The target was a bacterial CBS domain-containing protein.

Target sequence: MPKVRDLMTRRVECIGADETLEVAARRLRDLDVGALPVLAPDGDLAGMLTDRDIVIRGIAEGSDARSERVGAIAARPPVTIDPEATIENAIALMEGRRVRRLPVIQEGRLVGILAQADVARYYATYRVGELIAFISQ

Starting nanobody, numbered sequentially along its chain: QVQLQESGGGLVQAGGSLRLSCAASGSISDFDVLGWYRQAPGKQRELVAVIIVGLPKYADSVKGRFTISRDNAKNTVYLQMDSLRPEDTAVYYCYAIRLFKSIADYWGQGTQVTVSS

The two are predicted to dock like this:
């Protein structure tokens, strides 16, 4: 059975807490994702920023996206997962916490990100190519 | 229980077009993977075109010739196949998987596509 580390993306695209909402919105658009991990200046995971956060917590509250900072609206405990967790546990967590991406934390460090789409690709591949069964040995 | 039913297969000359349809007995908005696989005689079943969480993926052999689409109101997934080649001859299967609530996948019964030269 595959684990989170087997399906996660290791080169995680993030946004800095000191970057503006405008930069974050462009990054979300350009990467075609709905959420980005937010890093503190020291590199630690500070939260998750969603496109919904920009709309609801930024624009709707009267923020100027060109000057308002990601950290001002995304500073909340992120939902994270361990790389040794099972895919079943990851899916259950995504469903229960209503998130589609999970930052993967090992020994306090961000080591990857697991998206719902990563799991979907695993099942599509497993059913046809059996490539995942070979890897899971 | 969701049922998937393919239609639109048949015999076509090389260079021609076909449009496959896959009708689902329930809502397709819940599925994380929707699409098409094929199996030629004596070969393994292979991915043709799928929508994975809203993003289409195509086999290299069909890129630029095949187009996958969906109509959520009709609970139907389509495969537009243009510039057909004899090597596209296969049984085409509709596939769907849902991850949330409980992981469950479904296959259609298949529709034959035969491309004559």
């Amino acid at each position: 059975m595959p684990k989170v580390r087997d399906l996660m993306t290791r080169r995680v695209e993030c946004i800095g807490a000191d970057e503006t909402l405008e930069v974050a919105a462009r990054r979300l658009r350009d990467l075609d994702v709905g959420a980005l991990p937010v890093l503190a200046p020291d590199g630690d995971l500070a939260g998750m920023l969603t496109d919904r956060d920009i709309v609801i917590r930024g624009i709707a509250e009267g923020s100027d996206a060109r000057s308002e900072r990601v950290g001002a609206i995304a500073a909340r405990p992120p939902v994270t997962i361990d790389p040794e967790a099972t895919i079943e546990n990851a899916i259950a967590l995504m469903e229960g916490r209503r998130v589609r991406r999970l930052p993967v934390i090992q020994e306090g460090r961000l080591v990857g990100i697991l998206a719902q789409a990563d799991v979907a690709r695993y099942y599509a591949t497993y059913r046809v190519g059996e490539l995942i069964a070979f890897i899971s040995q | 229980q969701v049922q998937l039913q393919e239609s639109g297969g048949g015999l076509v000359q090389a260079g021609g077009s076909l449009r496959l349809s896959c009708a689902a007995s329930g809502s397709i908005s819940d599925f994380d993977v929707l699409g098409w696989y094929r199996q030629a005689p004596g070969k393994q079943r292979e991915l043709v075109a799928v929508i994975i969480v809203g993003l289409p993926k195509y086999a290299d052999s069909v890129k630029g010739r095949f187009t996958i689409s969906r109509d959520n109101a009709k609970n139907t997934v389509y495969l537009q196949m243009d510039s057909l080649r004899p090597e596209d001859t296969a049984v085409y299967y509709c596939y769907a998987i849902r991850l949330f609530k409980s992981i469950a996948d479904y296959w259609g019964q298949g529709t034959q596509v035969t491309v004559s030269s």

All structures and outcomes described here were predicted by computation, and none was tested in an experiment.

The first design changed K to P at position 101, in the binder's CDR3, where the lysine backbone had formed a hydrogen bond to target E95. The calculation favored the mutation, and this design became the incumbent. Proline rested against E95 without the hydrogen bond, while binder F100 gained contact with target R100, and binder I103 with target I91. Proline restricts the backbone, so it may have held the loop in a shape that presented its neighbors well.

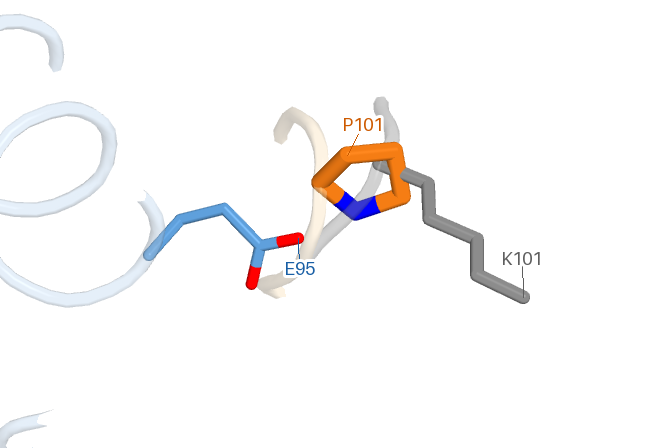
K to P at position 101 is shown near target E95, with the old side chain gray, the new one orange and the target blue. The close-ups each come from a single predicted structure, whose polar contacts are dashed; a bond that most other predictions lack is treated as absent in the text.

The next mutation was L to M at position 99, a CDR3 residue that lay against target helix residues I91, V119 and A120. It was disfavored. Methionine kept these partners and also reached target Q116, but binder P101 lost its contact with target E95. The longer, more flexible side chain probably fitted this nonpolar patch less well.

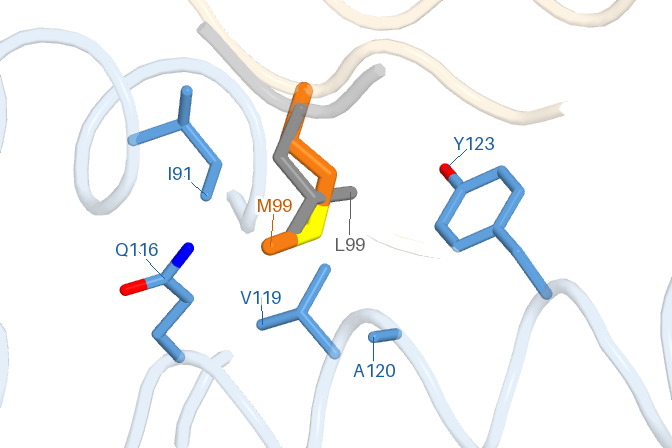
L to M at position 99 is shown with target I91, Q116, V119, A120 and Y123.

Two CDR3 mutations were then combined, Y to L at position 95 and D to G at position 105. The tyrosine had grazed target Y123 and R127, and the aspartate had formed a salt bridge with R127. The calculation strongly disfavored the pair. The binder shifted, leaving its L95 without a stable partner and its G105 only brushing target L131 and I135. Lost charge pairing and the flexibility of glycine may have contributed, but the two mutations could not be judged separately.

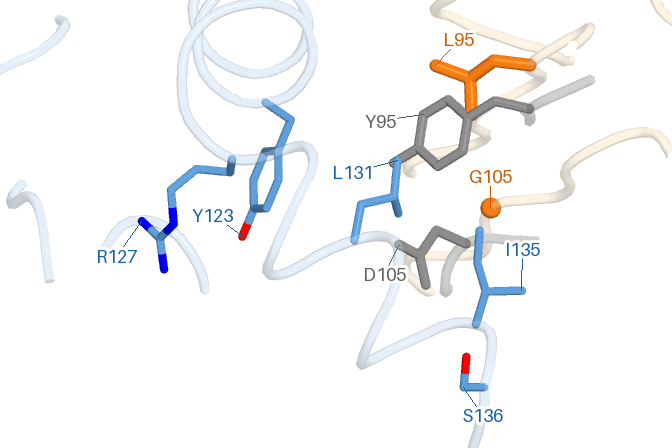
Y to L at position 95 and D to G at position 105 are shown with target Y123, R127, L131 and I135.

Another design changed L to I at position 99, again replacing the leucine beside target I91, V119 and A120. It was disfavored relative to the incumbent. Isoleucine touched target Y123 instead of V119, and the binder moved: its Y37 lost a hydrogen bond to the backbone of target A124, and its I52 left target A120 and R121. Because the two side chains are isomers, shape appeared to matter here as well as hydrophobicity.

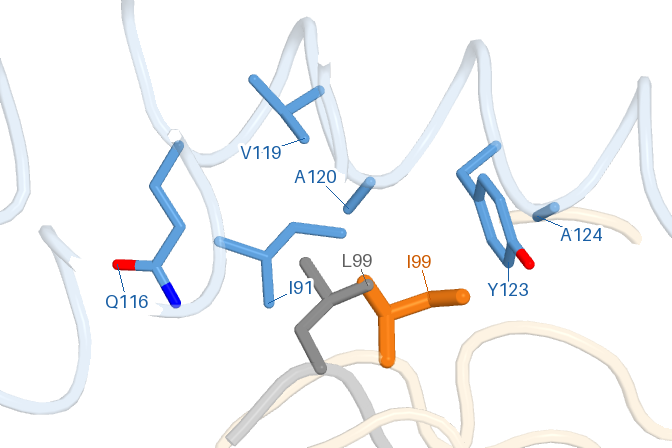
L to I at position 99 is shown with target I91, V119, A120 and Y123.

In CDR3, I to F at position 103 was paired with D to W at position 105. The isoleucine had contacted target I91 and Y123, and the aspartate target R127. This combination was heavily disfavored. Phenylalanine retained only Y123 and tryptophan met target L131, while in the altered pose binder L99 and P101 parted from target I91 and E95, respectively. Two larger aromatic groups may together have displaced the loop.

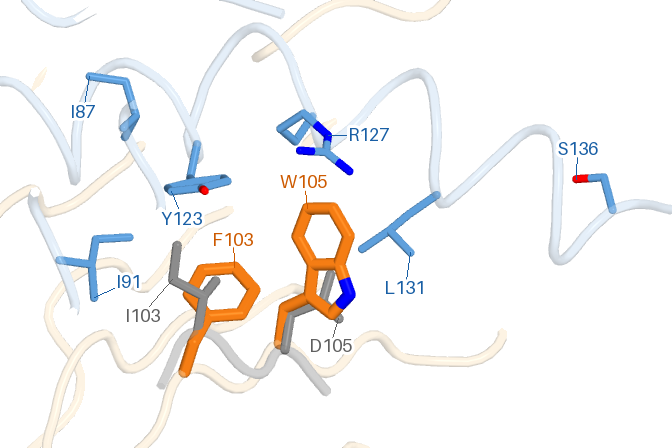
I to F at position 103 and D to W at position 105 are shown with target I91, Y123, R127 and L131.

A single mutation, Y to N at position 95, replaced the tyrosine that lightly touched target Y123 and R127. The calculation favored it, and it joined P101 in the incumbent. Asparagine formed a hydrogen bond to target R127, suggesting that a small polar amide suited this charged neighbor better than a loosely engaged ring.

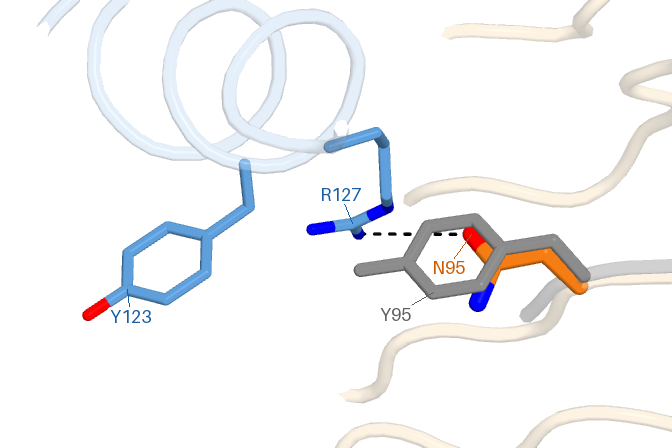
Y to N at position 95 is shown with target Y123 and R127.

The following design changed L to K at position 55, in CDR2, and D to Q at position 105. The leucine had made no lasting target contact, whereas the aspartate had paired with target R127. The design was favored, and both mutations were carried forward. Lysine formed a salt bridge with target loop residue D32, and glutamine gave up the R127 bridge to lie along target L131 and I135. Either change could have supplied the gain, but the original bridge was evidently dispensable in this setting.

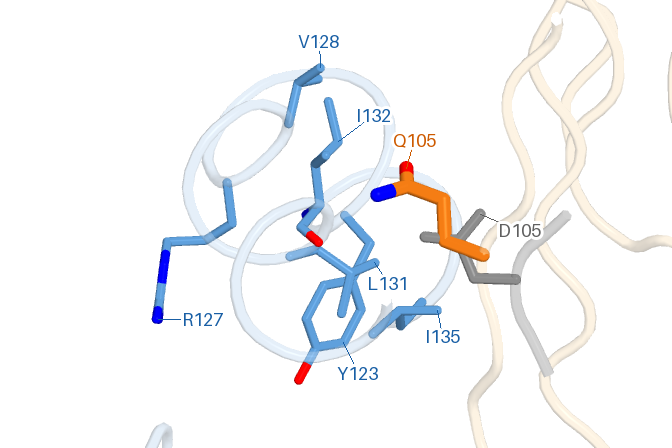
D to Q at position 105 is shown with target R127, L131 and I135.

Also in CDR2, I to M at position 52 altered a residue seated against target A120, R121 and A124. The calculation disfavored this design. Methionine held A120 and R121 but not A124, and binder V53 lost target Q116, although binder R45 reached target I132. Compact, branched isoleucine probably matched this helix face more closely.

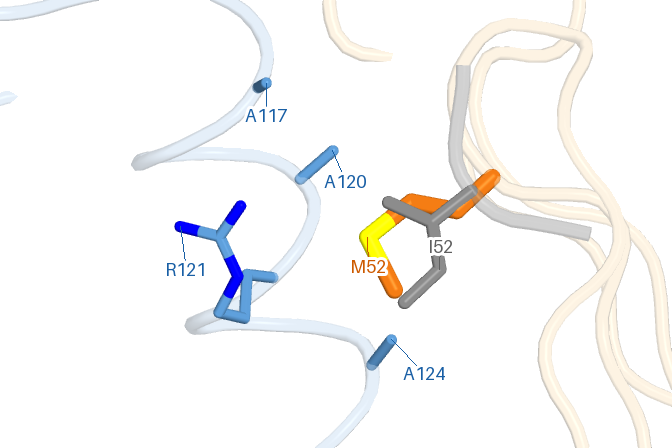
I to M at position 52 is shown with target A117, A120, R121 and A124.

Next came L to D at position 99 with F to L at position 100. Binder L99 had touched target I91, Q116, V119 and A120, and binder F100 had covered target I91, M94, E95, R100 and Q116. The pair was strongly disfavored, and no reliable binding arrangement emerged. Burying a charge in a nonpolar patch was a likely cost, although removal of the aromatic ring could also have mattered.

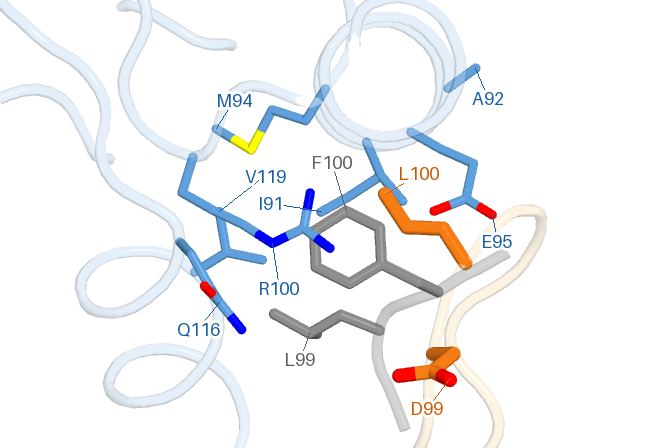
L to D at position 99 and F to L at position 100 are superimposed on the incumbent's pose, near target I91, M94, Q116 and V119.

In CDR1, V to D at position 33 replaced a valine facing target A120 and A124. The calculation disfavored it by a wide margin and could not place the binder with confidence. Alanine methyl groups offer a carboxylate nothing in exchange for the water it sheds, which plausibly explained the result.

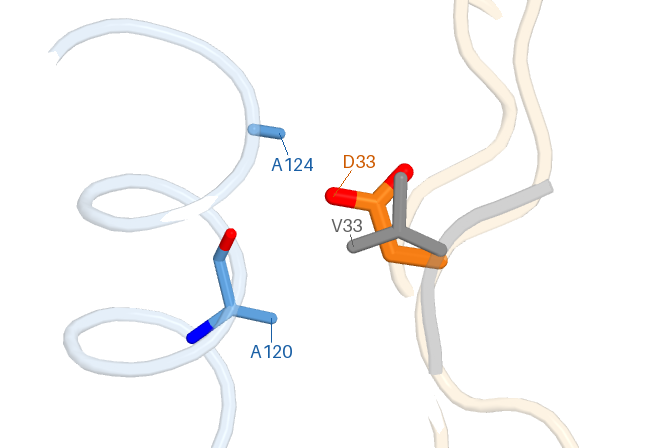
V to D at position 33 is superimposed on the incumbent's pose, beside target A120 and A124.

The mutation I to P at position 103 replaced the side chain lying on target I91 and Y123. It was neither favored nor disfavored, so the incumbent stayed. Proline preserved both contacts, while binder L99 traded target I91 and Q116 for Y123. A compact nonpolar ring seemed to be an adequate substitute.

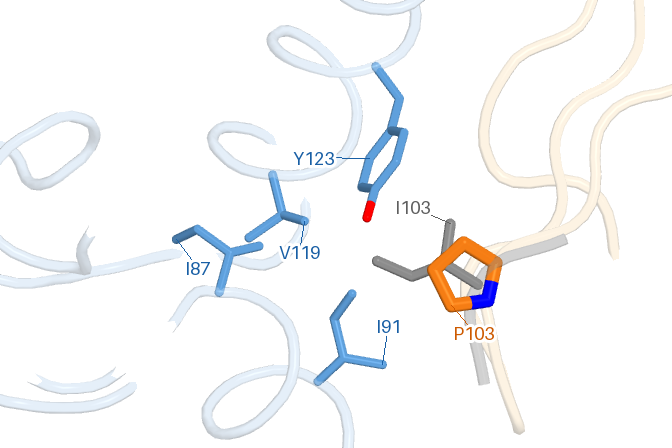
I to P at position 103 is shown with target I87, I91, V119 and Y123.

Changing I to V at position 97 shortened a CDR3 side chain that touched target Y123. The calculation was essentially indifferent, and isoleucine was retained. Valine still reached Y123, which may have sufficed, although the pose moved and binder Q105 and W107 lost target I135 and V128, respectively.

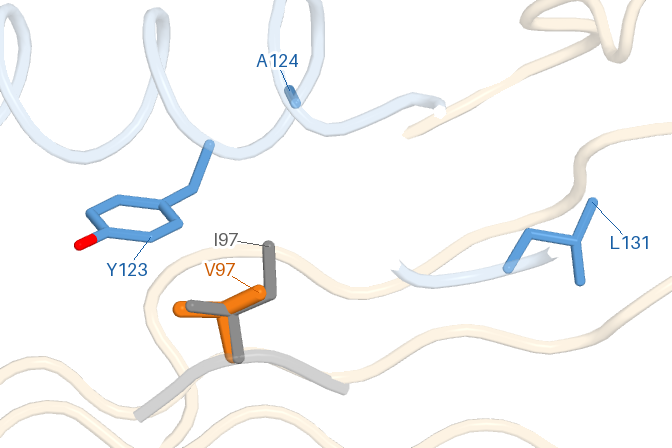
I to V at position 97 is shown with target Y123, A124 and L131.

With Q to M at position 105, a nonpolar chain replaced the glutamine alongside target L131 and I135. The design came out about level with the incumbent and was not adopted. Methionine contacted only L131, and its greater hydrophobicity brought no apparent advantage.

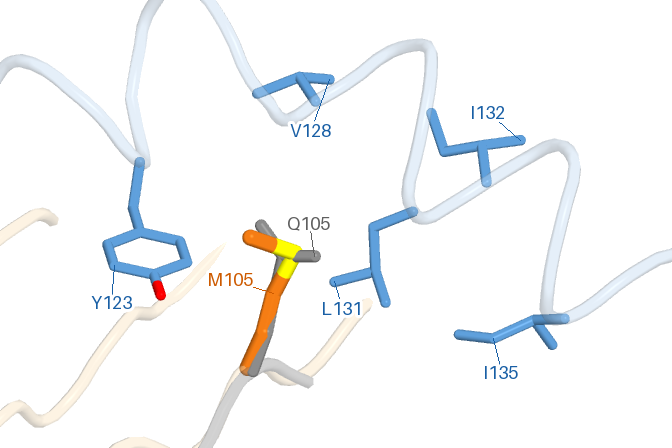
Q to M at position 105 is shown with target V128, L131, I132 and I135.

The mutation P to H at position 101 removed a proline that by then only skimmed target I91 and E95. It was disfavored by the calculation. Histidine hydrogen-bonded to E95 through both backbone and side chain, but binder L99, I103 and Q105 lost target Q116, I91 and I135, respectively. As with the original lysine, bonding to E95 seemed less useful than the loop shape that proline supported.

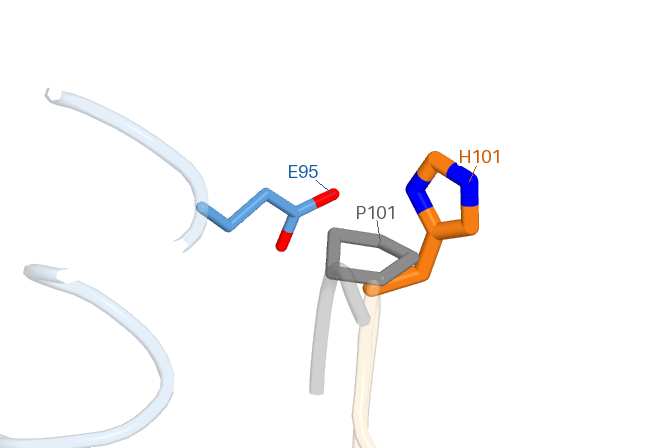
P to H at position 101 is shown with target E95.

A further design combined F to T at position 100 with P to F at position 101. The original phenylalanine had spanned target I91, M94, E95, R100 and Q116, while the proline had made only glancing contact. The calculation strongly disfavored the change and gave no trustworthy pose. Loss of the broad aromatic contact, the backbone restraint or both could have been responsible.

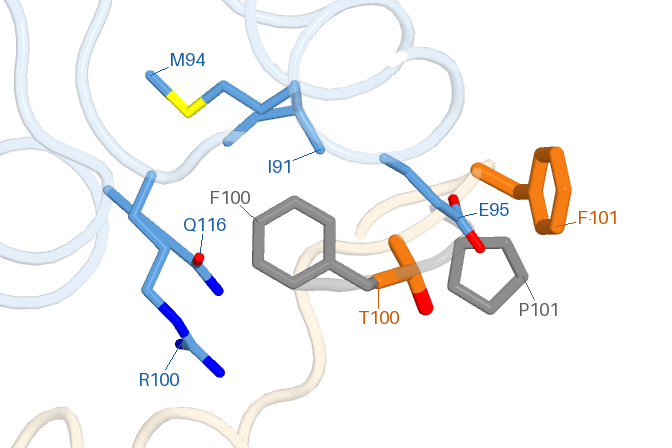
F to T at position 100 and P to F at position 101 are shown with target I91, M94, E95, R100 and Q116.

The mutation V to W at position 33 enlarged the residue opposite target A120 and A124. This design was heavily disfavored. Tryptophan touched both alanines and target R121, but the binder shifted, and its Y37, I52 and L99 lost target V128, A120 and Q116, respectively. New contacts elsewhere, including a salt bridge from binder K57 to target D32, did not compensate. The site probably had too little room for so large a ring.

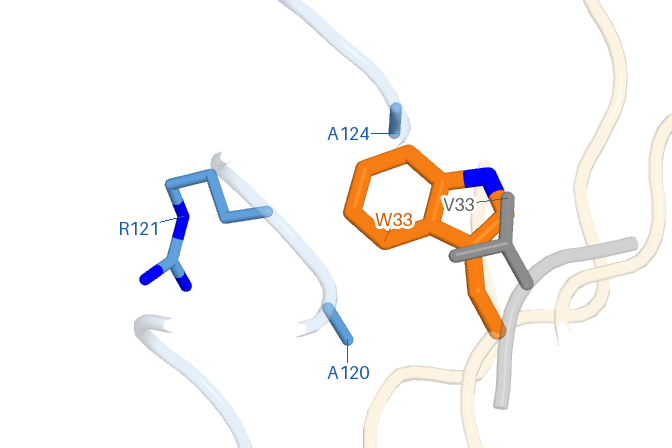
V to W at position 33 is shown with target A120, R121 and A124.

The best design overall carried K to P at position 101, Y to N at position 95, L to K at position 55 and D to Q at position 105. The calculation strongly favored it over the start, and its interface was predicted with confidence.

Final sequence: QVQLQESGGGLVQAGGSLRLSCAASGSISDFDVLGWYRQAPGKQRELVAVIIVGKPKYADSVKGRFTISRDNAKNTVYLQMDSLRPEDTAVYYCNAIRLFPSIAQYWGQGTQVTVSS

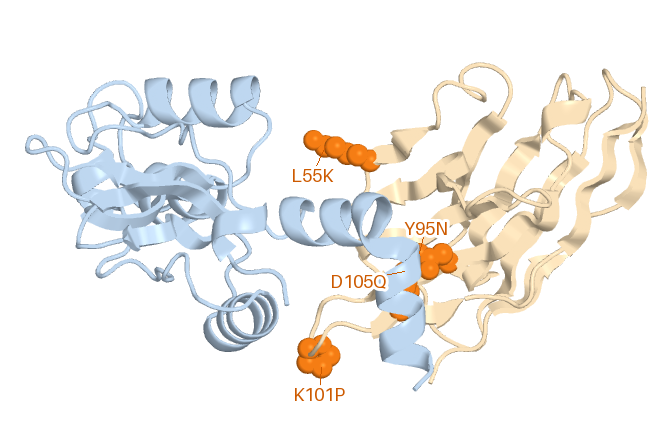
The final complex is shown with the target pale blue, the binder pale orange and the side chains that differ from the start as orange spheres.

Against this target, the predictions favored closely fitting nonpolar side chains on the helices. Binder L99 and F100 covered the patch around target I91, M94 and V119, while small V33 and branched I52 fitted against target A120 and A124. Binder I97 and I103 met target Y123 and tolerated valine and proline, respectively. Framework residues Y37 and W107 contacted target V128, and binder D32 and V53 contacted target Q116, although these positions were never varied.

Around this core, the calculation preferred proline at binder position 101, probably for loop shape, and asparagine at 95, although its hydrogen bond to target R127 was not evident in the final complex. It also favored lysine at 55, facing target D32, together with glutamine at 105, where methionine did about as well. The changes to avoid were charge or bulk at binder position 33, methionine at 52, even conservative replacements of L99, and the paired mutations that removed F100 or placed glycine or tryptophan at 105. A new contact often failed to help when it came at the expense of the surrounding fit.